# Side-chain swaps in a minibinder against a YokE-like PH domain protein

The target is a YokE-like PH domain-containing protein from unclassified Candidatus Saccharibacteria.

Target sequence: MDKGTEKLYDVAIKAHDILFSANTVFPFTLFPNTITIDREKVTIVHRPFFRMAKIVSVRIHDLLNVESDVGPFFGTLHLTSRYFLNNPESINFLWRSETAKAQRLLQGYIIAQHEKVNCSNIPKDELIVLLDDLGRGASD

Starting minibinder: NNFDDLSPEKRANLRAFFREDPEKLLKMLEEIREMVRKMLAIYGGEEIYRILKKLERVIEFVRSLQ

The predicted pose of the binder on its target:
Amino acid sequence: MDKGTEKLYDVAIKAHDILFSANTVFPFTLFPNTITIDREKVTIVHRPFFRMAKIVSVRIHDLLNVESDVGPFFGTLHLTSRYFLNNPESINFLWRSETAKAQRLLQGYIIAQHEKVNCSNIPKDELIVLLDDLGRGASD
Amino acid sequence: NNFDDLSPEKRANLRAFFREDPEKLLKMLEEIREMVRKMLAIYGGEEIYRILKKLERVIEFVRSLQ
């Protein structure tokens, strides 16, 4: 098996490890918008109308910033990538706790990248805990 | 899925949110219900019908908090 094919299998395996997933809260969105974080990317699926979907994926390598606006019950997550600096991607009406968790995991990934930490061999459940802990240091 | 599948924590958070101004929330939910009914009349289908039923259960829940 050549190195290019081995690399593709490794990427595919990492994409199947879902670290976090959440849907926006009914009835504030009639069709659920979804945020999913795996080992390689964060994906937001917007469903603005019946049978419509807009899918935005940001590779973790390209993620520059994550911000959250958290109210007493719900929150909004804002993502900034090197490829859309002027148009941050947002997802609104997540549960407050899910907004905070997503922000902590993504902030943990940003920190790990800045510190050049290799997360690829860390088991999924341990990685979630470690990223969450890293993200708590940057947000609270 | 449906409203009754929420965890106890999420259900408690919804209850607290709904209690802040249930009359305003009910008015908003009823307007959304009419919009969904119009969508059902135009497009039909099981998915829109299930959304309407789920919305009606939320409305019933909010009314029960008053």
């Amino acid at each position: 098996m050549d190195k290019g094919t081995e690399k593709l299998y490794d990427v595919a395996i990492k994409a199947h490890d879902i670290l976090f997933s959440a849907n926006t809260v009914f009835p504030f969105t009639l069709f659920p918008n979804t945020i999913t974080i795996d080992r390689e990317k964060v994906t937001i699926v917007h469903r603005p109308f019946f049978r419509m979907a807009k899918i935005v994926s940001v590779r973790i390598h390209d993620l520059l910033n994550v911000e959250s606006d958290v109210g007493p019950f719900f929150g909004t997550l804002h993502l900034t990538s090197r490829y859309f600096l002027n148009n941050p991607e947002s997802i609104n009406f997540l549960w407050r706790s899910e907004t905070a968790k997503a922000q902590r995991l993504l902030q943990g990934y940003i920190i790990a990248q800045h510190e050049k930490v290799n997360c690829s061999n860390i088991p999924k459940d341990e990685l979630i805990v470690l990223l969450d802990d890293l993200g708590r240091g940057a947000s609270d | 899925n449906n409203f009754d599948d929420l965890s106890p924590e999420k259900r408690a958070n919804l209850r607290a949110f709904f209690r802040e101004d249930p009359e305003k929330l009910l008015k908003m939910l009823e307007e959304i219900r009419e919009m969904v009914r119009k969508m059902l009349a135009i497009y039909g289908g099981e998915e829109i019908y299930r959304i309407l039923k789920k919305l009606e259960r939320v409305i019933e829940f909010v009314r029960s908090l008053q």

All structures, and all verdicts on whether a swap strengthens, weakens or maintains binding, come from computation rather than measurement.

## Trial 1: I32K

I32K improves predicted binding over the starting design and becomes the baseline. In the binder's second helix, Lys32 rests against target Leu30 just as isoleucine does. Lysine can plausibly lay its hydrocarbon stem on a nonpolar surface while leaving its charge in water. Contacts also shift in the binder's first helix, where Leu6, Asn13 and Leu14 reach target Trp95, Phe73 and Phe28 respectively, so the benefit may not be local.

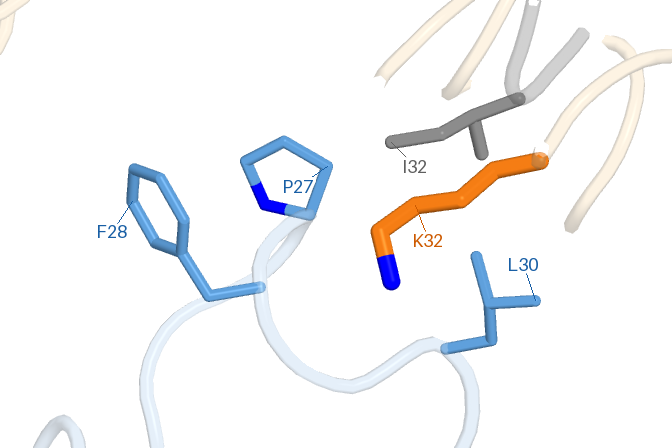
I32K beside target Pro27, Phe28 and Leu30, with the old side chain gray, the new one orange and target residues blue. Throughout, dashed lines are the polar contacts of just the one model drawn; the text goes by what most predictions agree on, which may be fewer bonds.

## Trial 2: K10N/F17Y/Y43E

K10N/F17Y/Y43E is expected to be a much weaker binder. No reliable bound arrangement emerges, so only the old contacts offer clues. Binder Lys10 lies on target Trp95 and forms a salt bridge with Glu98. Binder Phe17 sits among target Phe28, Phe73 and Phe74, and binder Tyr43 meets target Phe49 and Phe50. Each swap brings more polarity or less hydrocarbon to an aromatic surface, and any could be responsible.

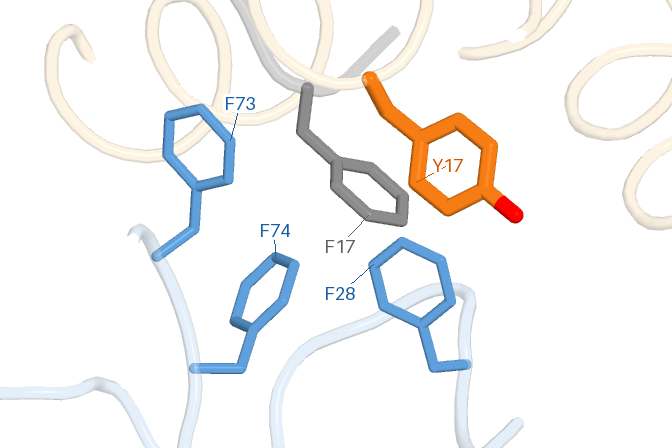
F17Y, overlaid on the earlier design's pose, with target Phe28, Phe73 and Phe74.

## Trial 3: A16K/L29D

A16K/L29D is predicted to diminish binding sharply, and its placement on the target is uncertain. In the baseline, binder Ala16 touches target Phe73 and binder Leu29 covers target Pro27. Both swaps put a charge at a nonpolar contact. Aspartate seems especially ill suited, having almost no hydrocarbon stem, though the two effects cannot be separated.

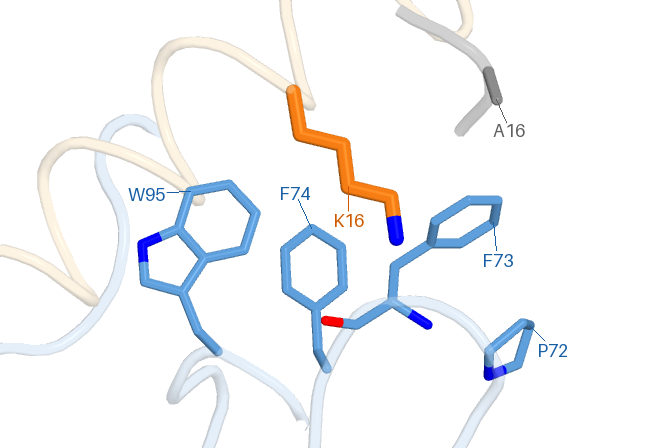
A16K, superimposed on the earlier design's pose, with target Pro72, Phe73, Phe74 and Trp95.

## Trial 4: M28R/E47F

The M28R/E47F variant is far inferior by the score. In the binder's third helix, Phe47 keeps glutamate's contact with target Phe50 and adds Phe31. However, binder Arg28 loses methionine's hold on target Phe28, as does binder Leu14. Uncovering that ring may cost more than the new aromatic contact provides.

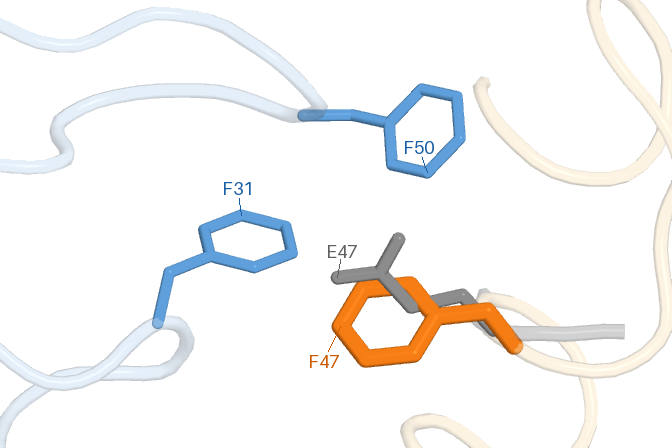
E47F with target Phe31 and Phe50.

## Trial 5: I48V

With I48V, predicted binding is essentially unchanged, and the baseline stands. Valine is one carbon smaller than isoleucine but still reaches target Phe50 from the third helix, suggesting that the extra carbon contributes little.

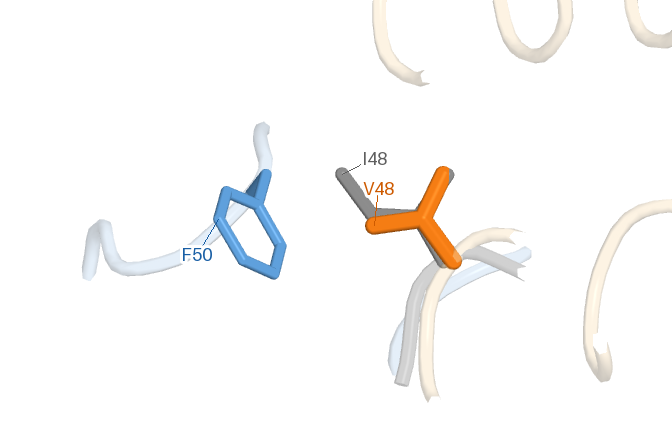
I48V next to target Phe50.

## Trial 6: A12R/N13A

A12R/N13A is predicted to boost binding greatly, and both swaps enter the baseline. Binder Arg12 only grazes target Phe73, where alanine has no consistent contact. Binder Ala13 touches both Phe73 and Trp95 of the target, whereas asparagine touches only Phe73.

A methyl group in place of a polar amide may let the first helix settle closer to these rings, although neither swap is tested alone. Nearby, binder Glu9 replaces Leu6 against target Trp95 and binder Asp5 reaches target Phe26. Binder Lys10 exchanges its salt bridge for a hydrogen bond to the backbone of target Phe26.

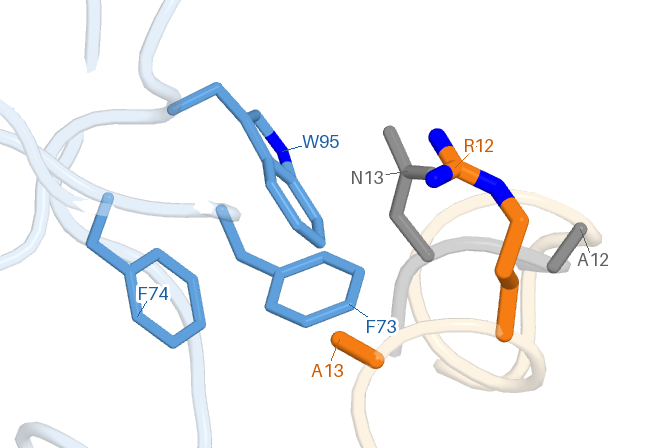
N13A and A12R with target Phe73, Phe74 and Trp95.

## Trial 7: I48V

Repeated on the new baseline, I48V again leaves predicted binding about the same and is not retained. Binder Val48 preserves the contact with target Phe50. Binder Asp5 slips off target Phe26, which suggests that this contact is dispensable.

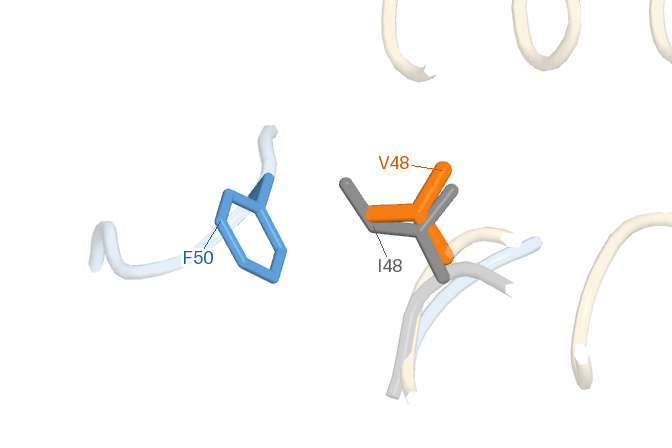
I48V and target Phe50.

## Trial 8: A13M/K54S

A13M/K54S is expected to hurt binding severely, and the model cannot place the variant with confidence. Methionine may be too large for the spot that binder Ala13 occupies against target Phe73 and Trp95. Serine, meanwhile, lacks the long stem that binder Lys54 lays on target Phe26. Either crowding or lost coverage could explain the result.

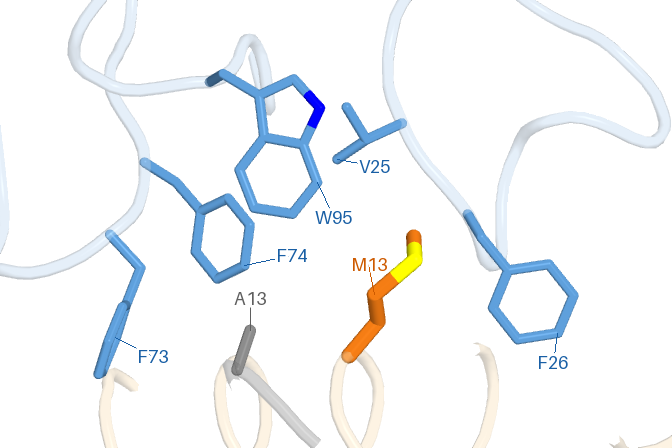
A13M with target Val25, Phe26, Phe73, Phe74 and Trp95.

## Trial 9: L55Q

L55Q alone greatly reduces predicted binding. Binder Gln55 still meets target Phe26, but presents an amide where leucine offers only hydrocarbon. Shielding that amide from water is probably costly. The disturbance extends to the binder's first helix, where Leu14 gains contacts but Glu9 leaves target Trp95 and Lys10 loses its hydrogen bond.

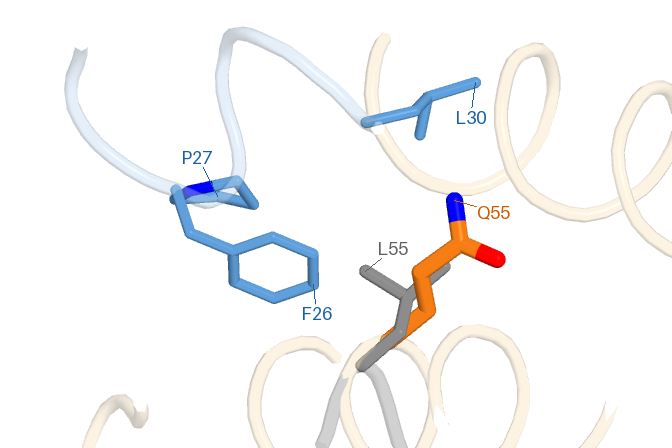
L55Q with target Phe26, Pro27 and Leu30.

## Trial 10: M28Q/I51V

M28Q/I51V is inferior to the baseline by the score. Binder Gln28, like arginine before it, fails to maintain methionine's contact with target Phe28. Binder Val51 keeps target Phe31 but touches Leu30 instead of Phe26. Both swaps withdraw nonpolar surface from a target ring, so either may contribute.

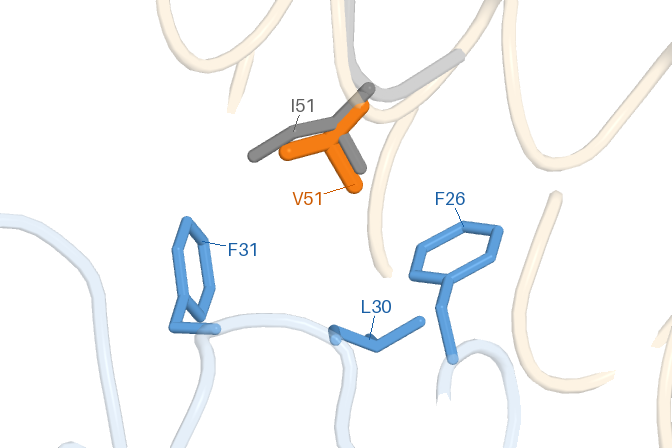
I51V with target Phe26, Leu30 and Phe31.

## Trial 11: K10Y/A13D/L55I

Predicted binding falls steeply with K10Y/A13D/L55I. Binder Tyr10 retains the hydrogen bond to the backbone of target Phe26 but loses lysine's packing against Phe26 and Trp95. Binder Asp13 gains a hydrogen bond to target Trp95 while giving up Phe73, and binder Ile55 touches target Pro27 as well as Phe26. The new hydrogen bond apparently cannot offset the combined changes, which include placing a carboxylate beside aromatic rings.

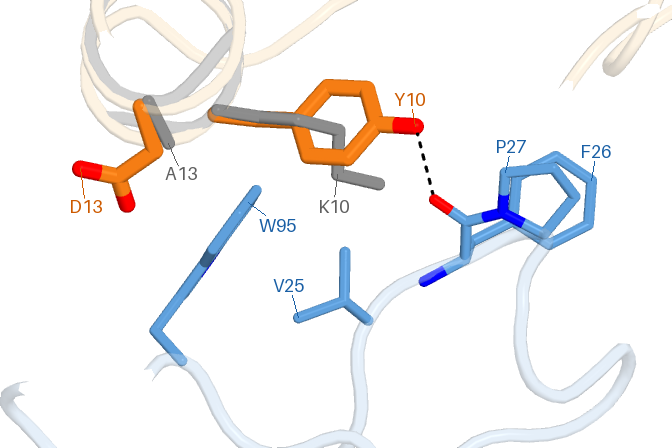
K10Y and A13D, with the old binder overlaid on the new pose, near target Val25, Phe26, Pro27 and Trp95.

## Trial 12: K10L/L25I/E47A

K10L/L25I/E47A is expected to be a stronger binder and is carried forward as the baseline. Binder Leu10 stays on target Trp95 but gives up lysine's interactions with Phe26, including the hydrogen bond. Binder Ile25 brushes target Phe28, which leucine does not consistently reach, and binder Ala47 has only a faint contact with target Phe50 in place of glutamate's fuller one. Contacts alone do not explain the gain. Removing two charges from beside aromatic rings may help, but no swap is isolated.

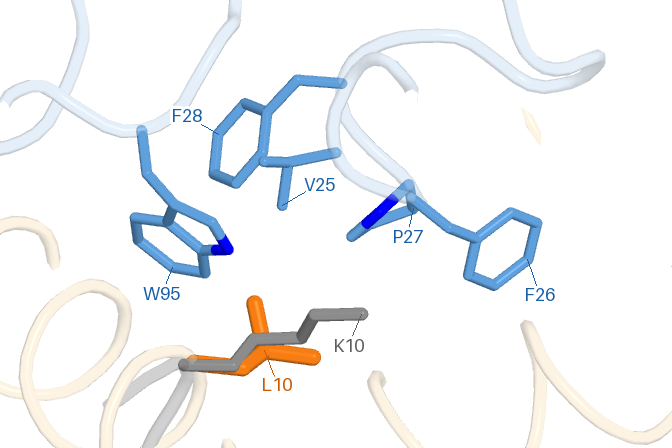
K10L with target Val25, Phe26, Pro27, Phe28 and Trp95.

## Trial 13: K32R

K32R has little effect on predicted binding, so lysine stays. In this baseline, binder Lys32 lies across target Pro27, Phe28 and Leu30. Arginine packs against the latter two and forms hydrogen bonds to the backbone of Pro27 and Phe28. These bonds may merely repay the cost of taking the polar groups out of water.

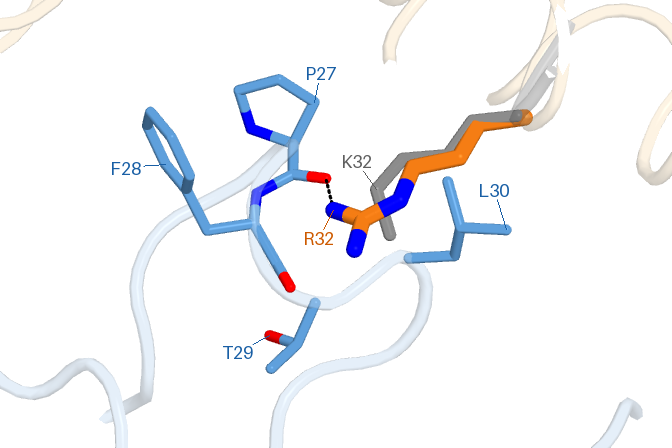
K32R with target Pro27, Phe28, Thr29 and Leu30.

## Trial 14: L29Y/V36D/M39I

L29Y/V36D/M39I is predicted to diminish binding drastically, leaving no trustworthy model of the complex. All three sites line the binder's second helix: Leu29 meets target Pro27, Val36 meets target Leu30, and Met39 meets target Phe31 and Phe49. A charge against Leu30 is a likely liability, but tyrosine's bulk or isoleucine's branching could also spoil the fit.

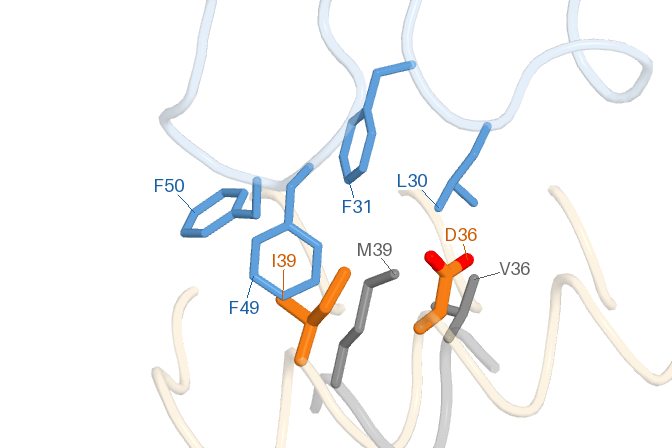
M39I and V36D with target Leu30, Phe31, Phe49 and Phe50.

## Trial 15: A13F/M28I/M39W

By the score, A13F/M28I/M39W is markedly inferior. Binder Phe13 adds target Phe28 and Phe74 to alanine's contacts, and binder Trp39 adds target Leu30 to methionine's. Yet binder Phe17 loses those same two rings, while binder Leu14 and Ile28 both lose target Phe28. The large ring at position 13 seems to displace its neighbours, although the other swaps may share the blame.

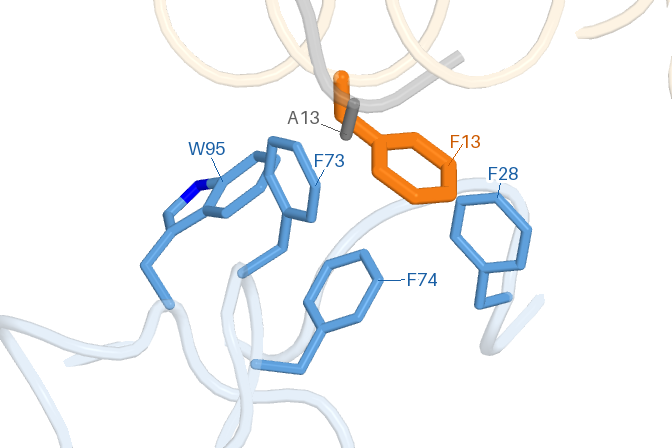
A13F with target Phe28, Phe73, Phe74 and Trp95.

## Trial 16: E9D/L10V/Y43I

E9D/L10V/Y43I leaves predicted binding roughly level and is not adopted. Binder Asp9 and Val10 both remain on target Trp95 despite being shorter. Binder Ile43 meets target Phe50 instead of tyrosine's partner, Phe49. These sites appear to tolerate modest changes that preserve contact with a ring.

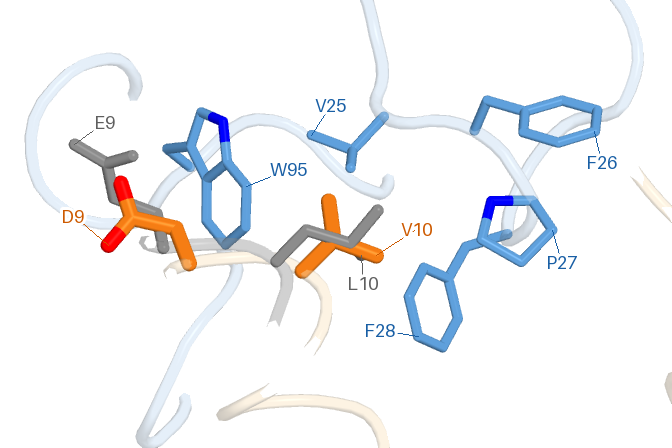
L10V and E9D with target Val25, Phe26, Pro27, Phe28 and Trp95.

## Trial 17: A13E/L14F

A13E/L14F is expected to bind far more weakly. Binder Glu13 keeps target Trp95 but loses Phe73, as aspartate does. Binder Phe14 adds target Pro27 to leucine's contact with Phe28. The pattern again suggests that position 13 suits neither charge nor bulk, though crowding by Phe14 cannot be excluded.

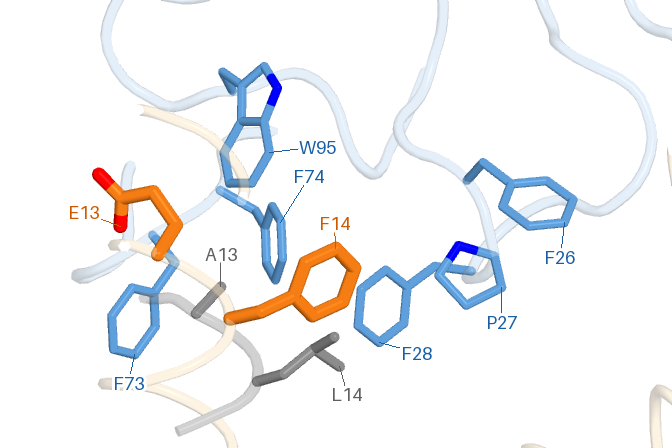
A13E and L14F with target Phe26, Pro27, Phe28, Phe73, Phe74 and Trp95.

## Trial 18: L10A

L10A is expected to hurt binding. Binder Ala10 still touches target Trp95, and the shifts elsewhere match those in the neutral variant carrying Val10. The likeliest explanation is that a single methyl group covers too little of the indole ring.

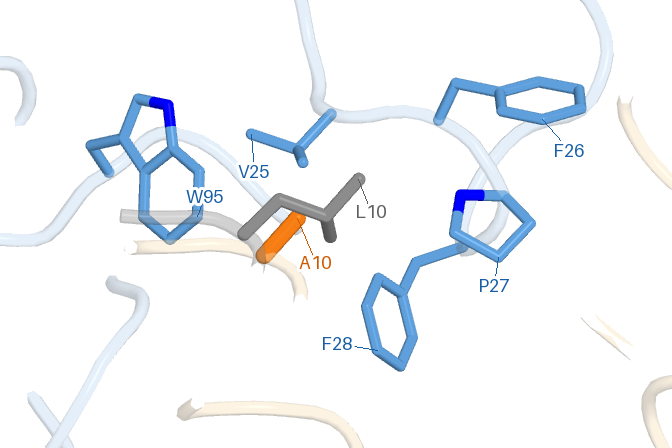
L10A with target Val25, Phe26, Pro27, Phe28 and Trp95.

## Trial 19: A13F/I51V/K54W

With A13F/I51V/K54W, predicted binding is greatly reduced and no dependable pose is found. Phenylalanine may crowd binder Ala13's site against target Phe73 and Trp95. The other swaps alter binder Ile51 and Lys54, which both cover target Phe26, so the cause remains unresolved.

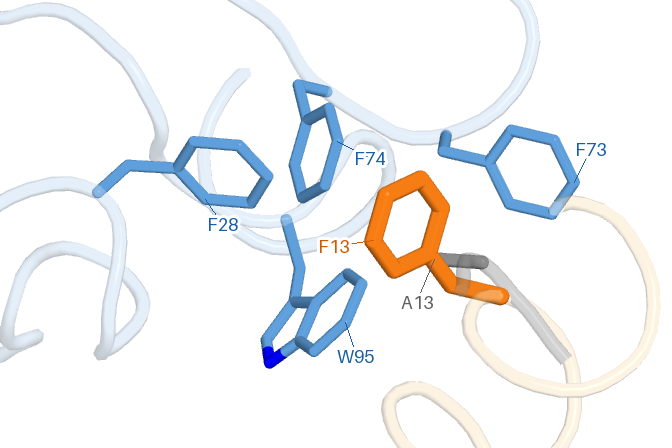
A13F with target Phe28, Phe73, Phe74 and Trp95.

## What the predictions favor

The best design is the baseline established in trial 12, carrying K10L/A12R/N13A/L25I/I32K/E47A. It is far superior to the start by the score, and its interface is modelled with confidence.

Final sequence: NNFDDLSPELRRALRAFFREDPEKILKMLEEKREMVRKMLAIYGGEAIYRILKKLERVIEFVRSLQ

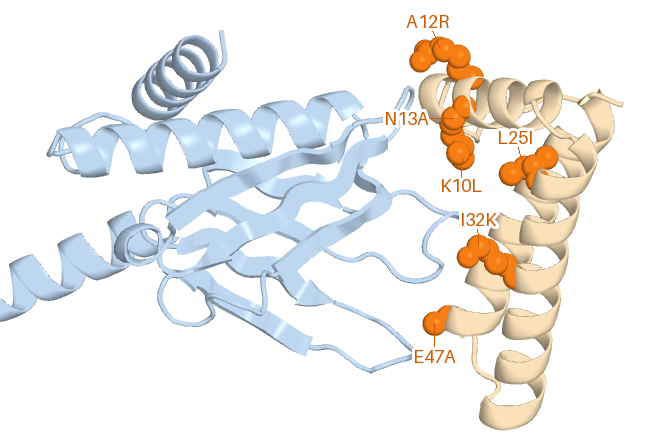
The final complex, with the target pale blue, the binder pale orange and side chains that differ from the start shown as orange spheres.

This target presents a largely aromatic surface, formed by loop residues together with Phe74 and Trp95 on strands, and the predictions favor covering it with well-fitted hydrocarbon. In the binder's first helix, position 10 prefers leucine, or perhaps valine, to alanine against target Trp95. Position 13 appears to need a small, nonpolar side chain against target Phe73 and Trp95, since every larger or charged replacement for alanine fares much worse, though always alongside other swaps. Binder Leu14 and Phe17 cover target Phe28, with Phe17 also reaching Phe74.

In the second helix, the predictions favor keeping binder Met28, Leu29, Val36 and Met39 against the target's Pro27, Phe28, Leu30 and Phe31. Binder position 32 accepts lysine or arginine, both long enough to pack while carrying a charge. In the third helix, binder Ile51, Lys54 and Leu55 surround target Phe26, and glutamine at 55 is enough to cause a large predicted loss. Binder positions 43 and 48, facing target Phe49 and Phe50, are more forgiving of nonpolar replacements.

The changes to avoid are polar or acidic groups at the central nonpolar contacts, and bulk that displaces well-placed neighbours. An added hydrogen bond or aromatic contact does not by itself promise better predicted binding.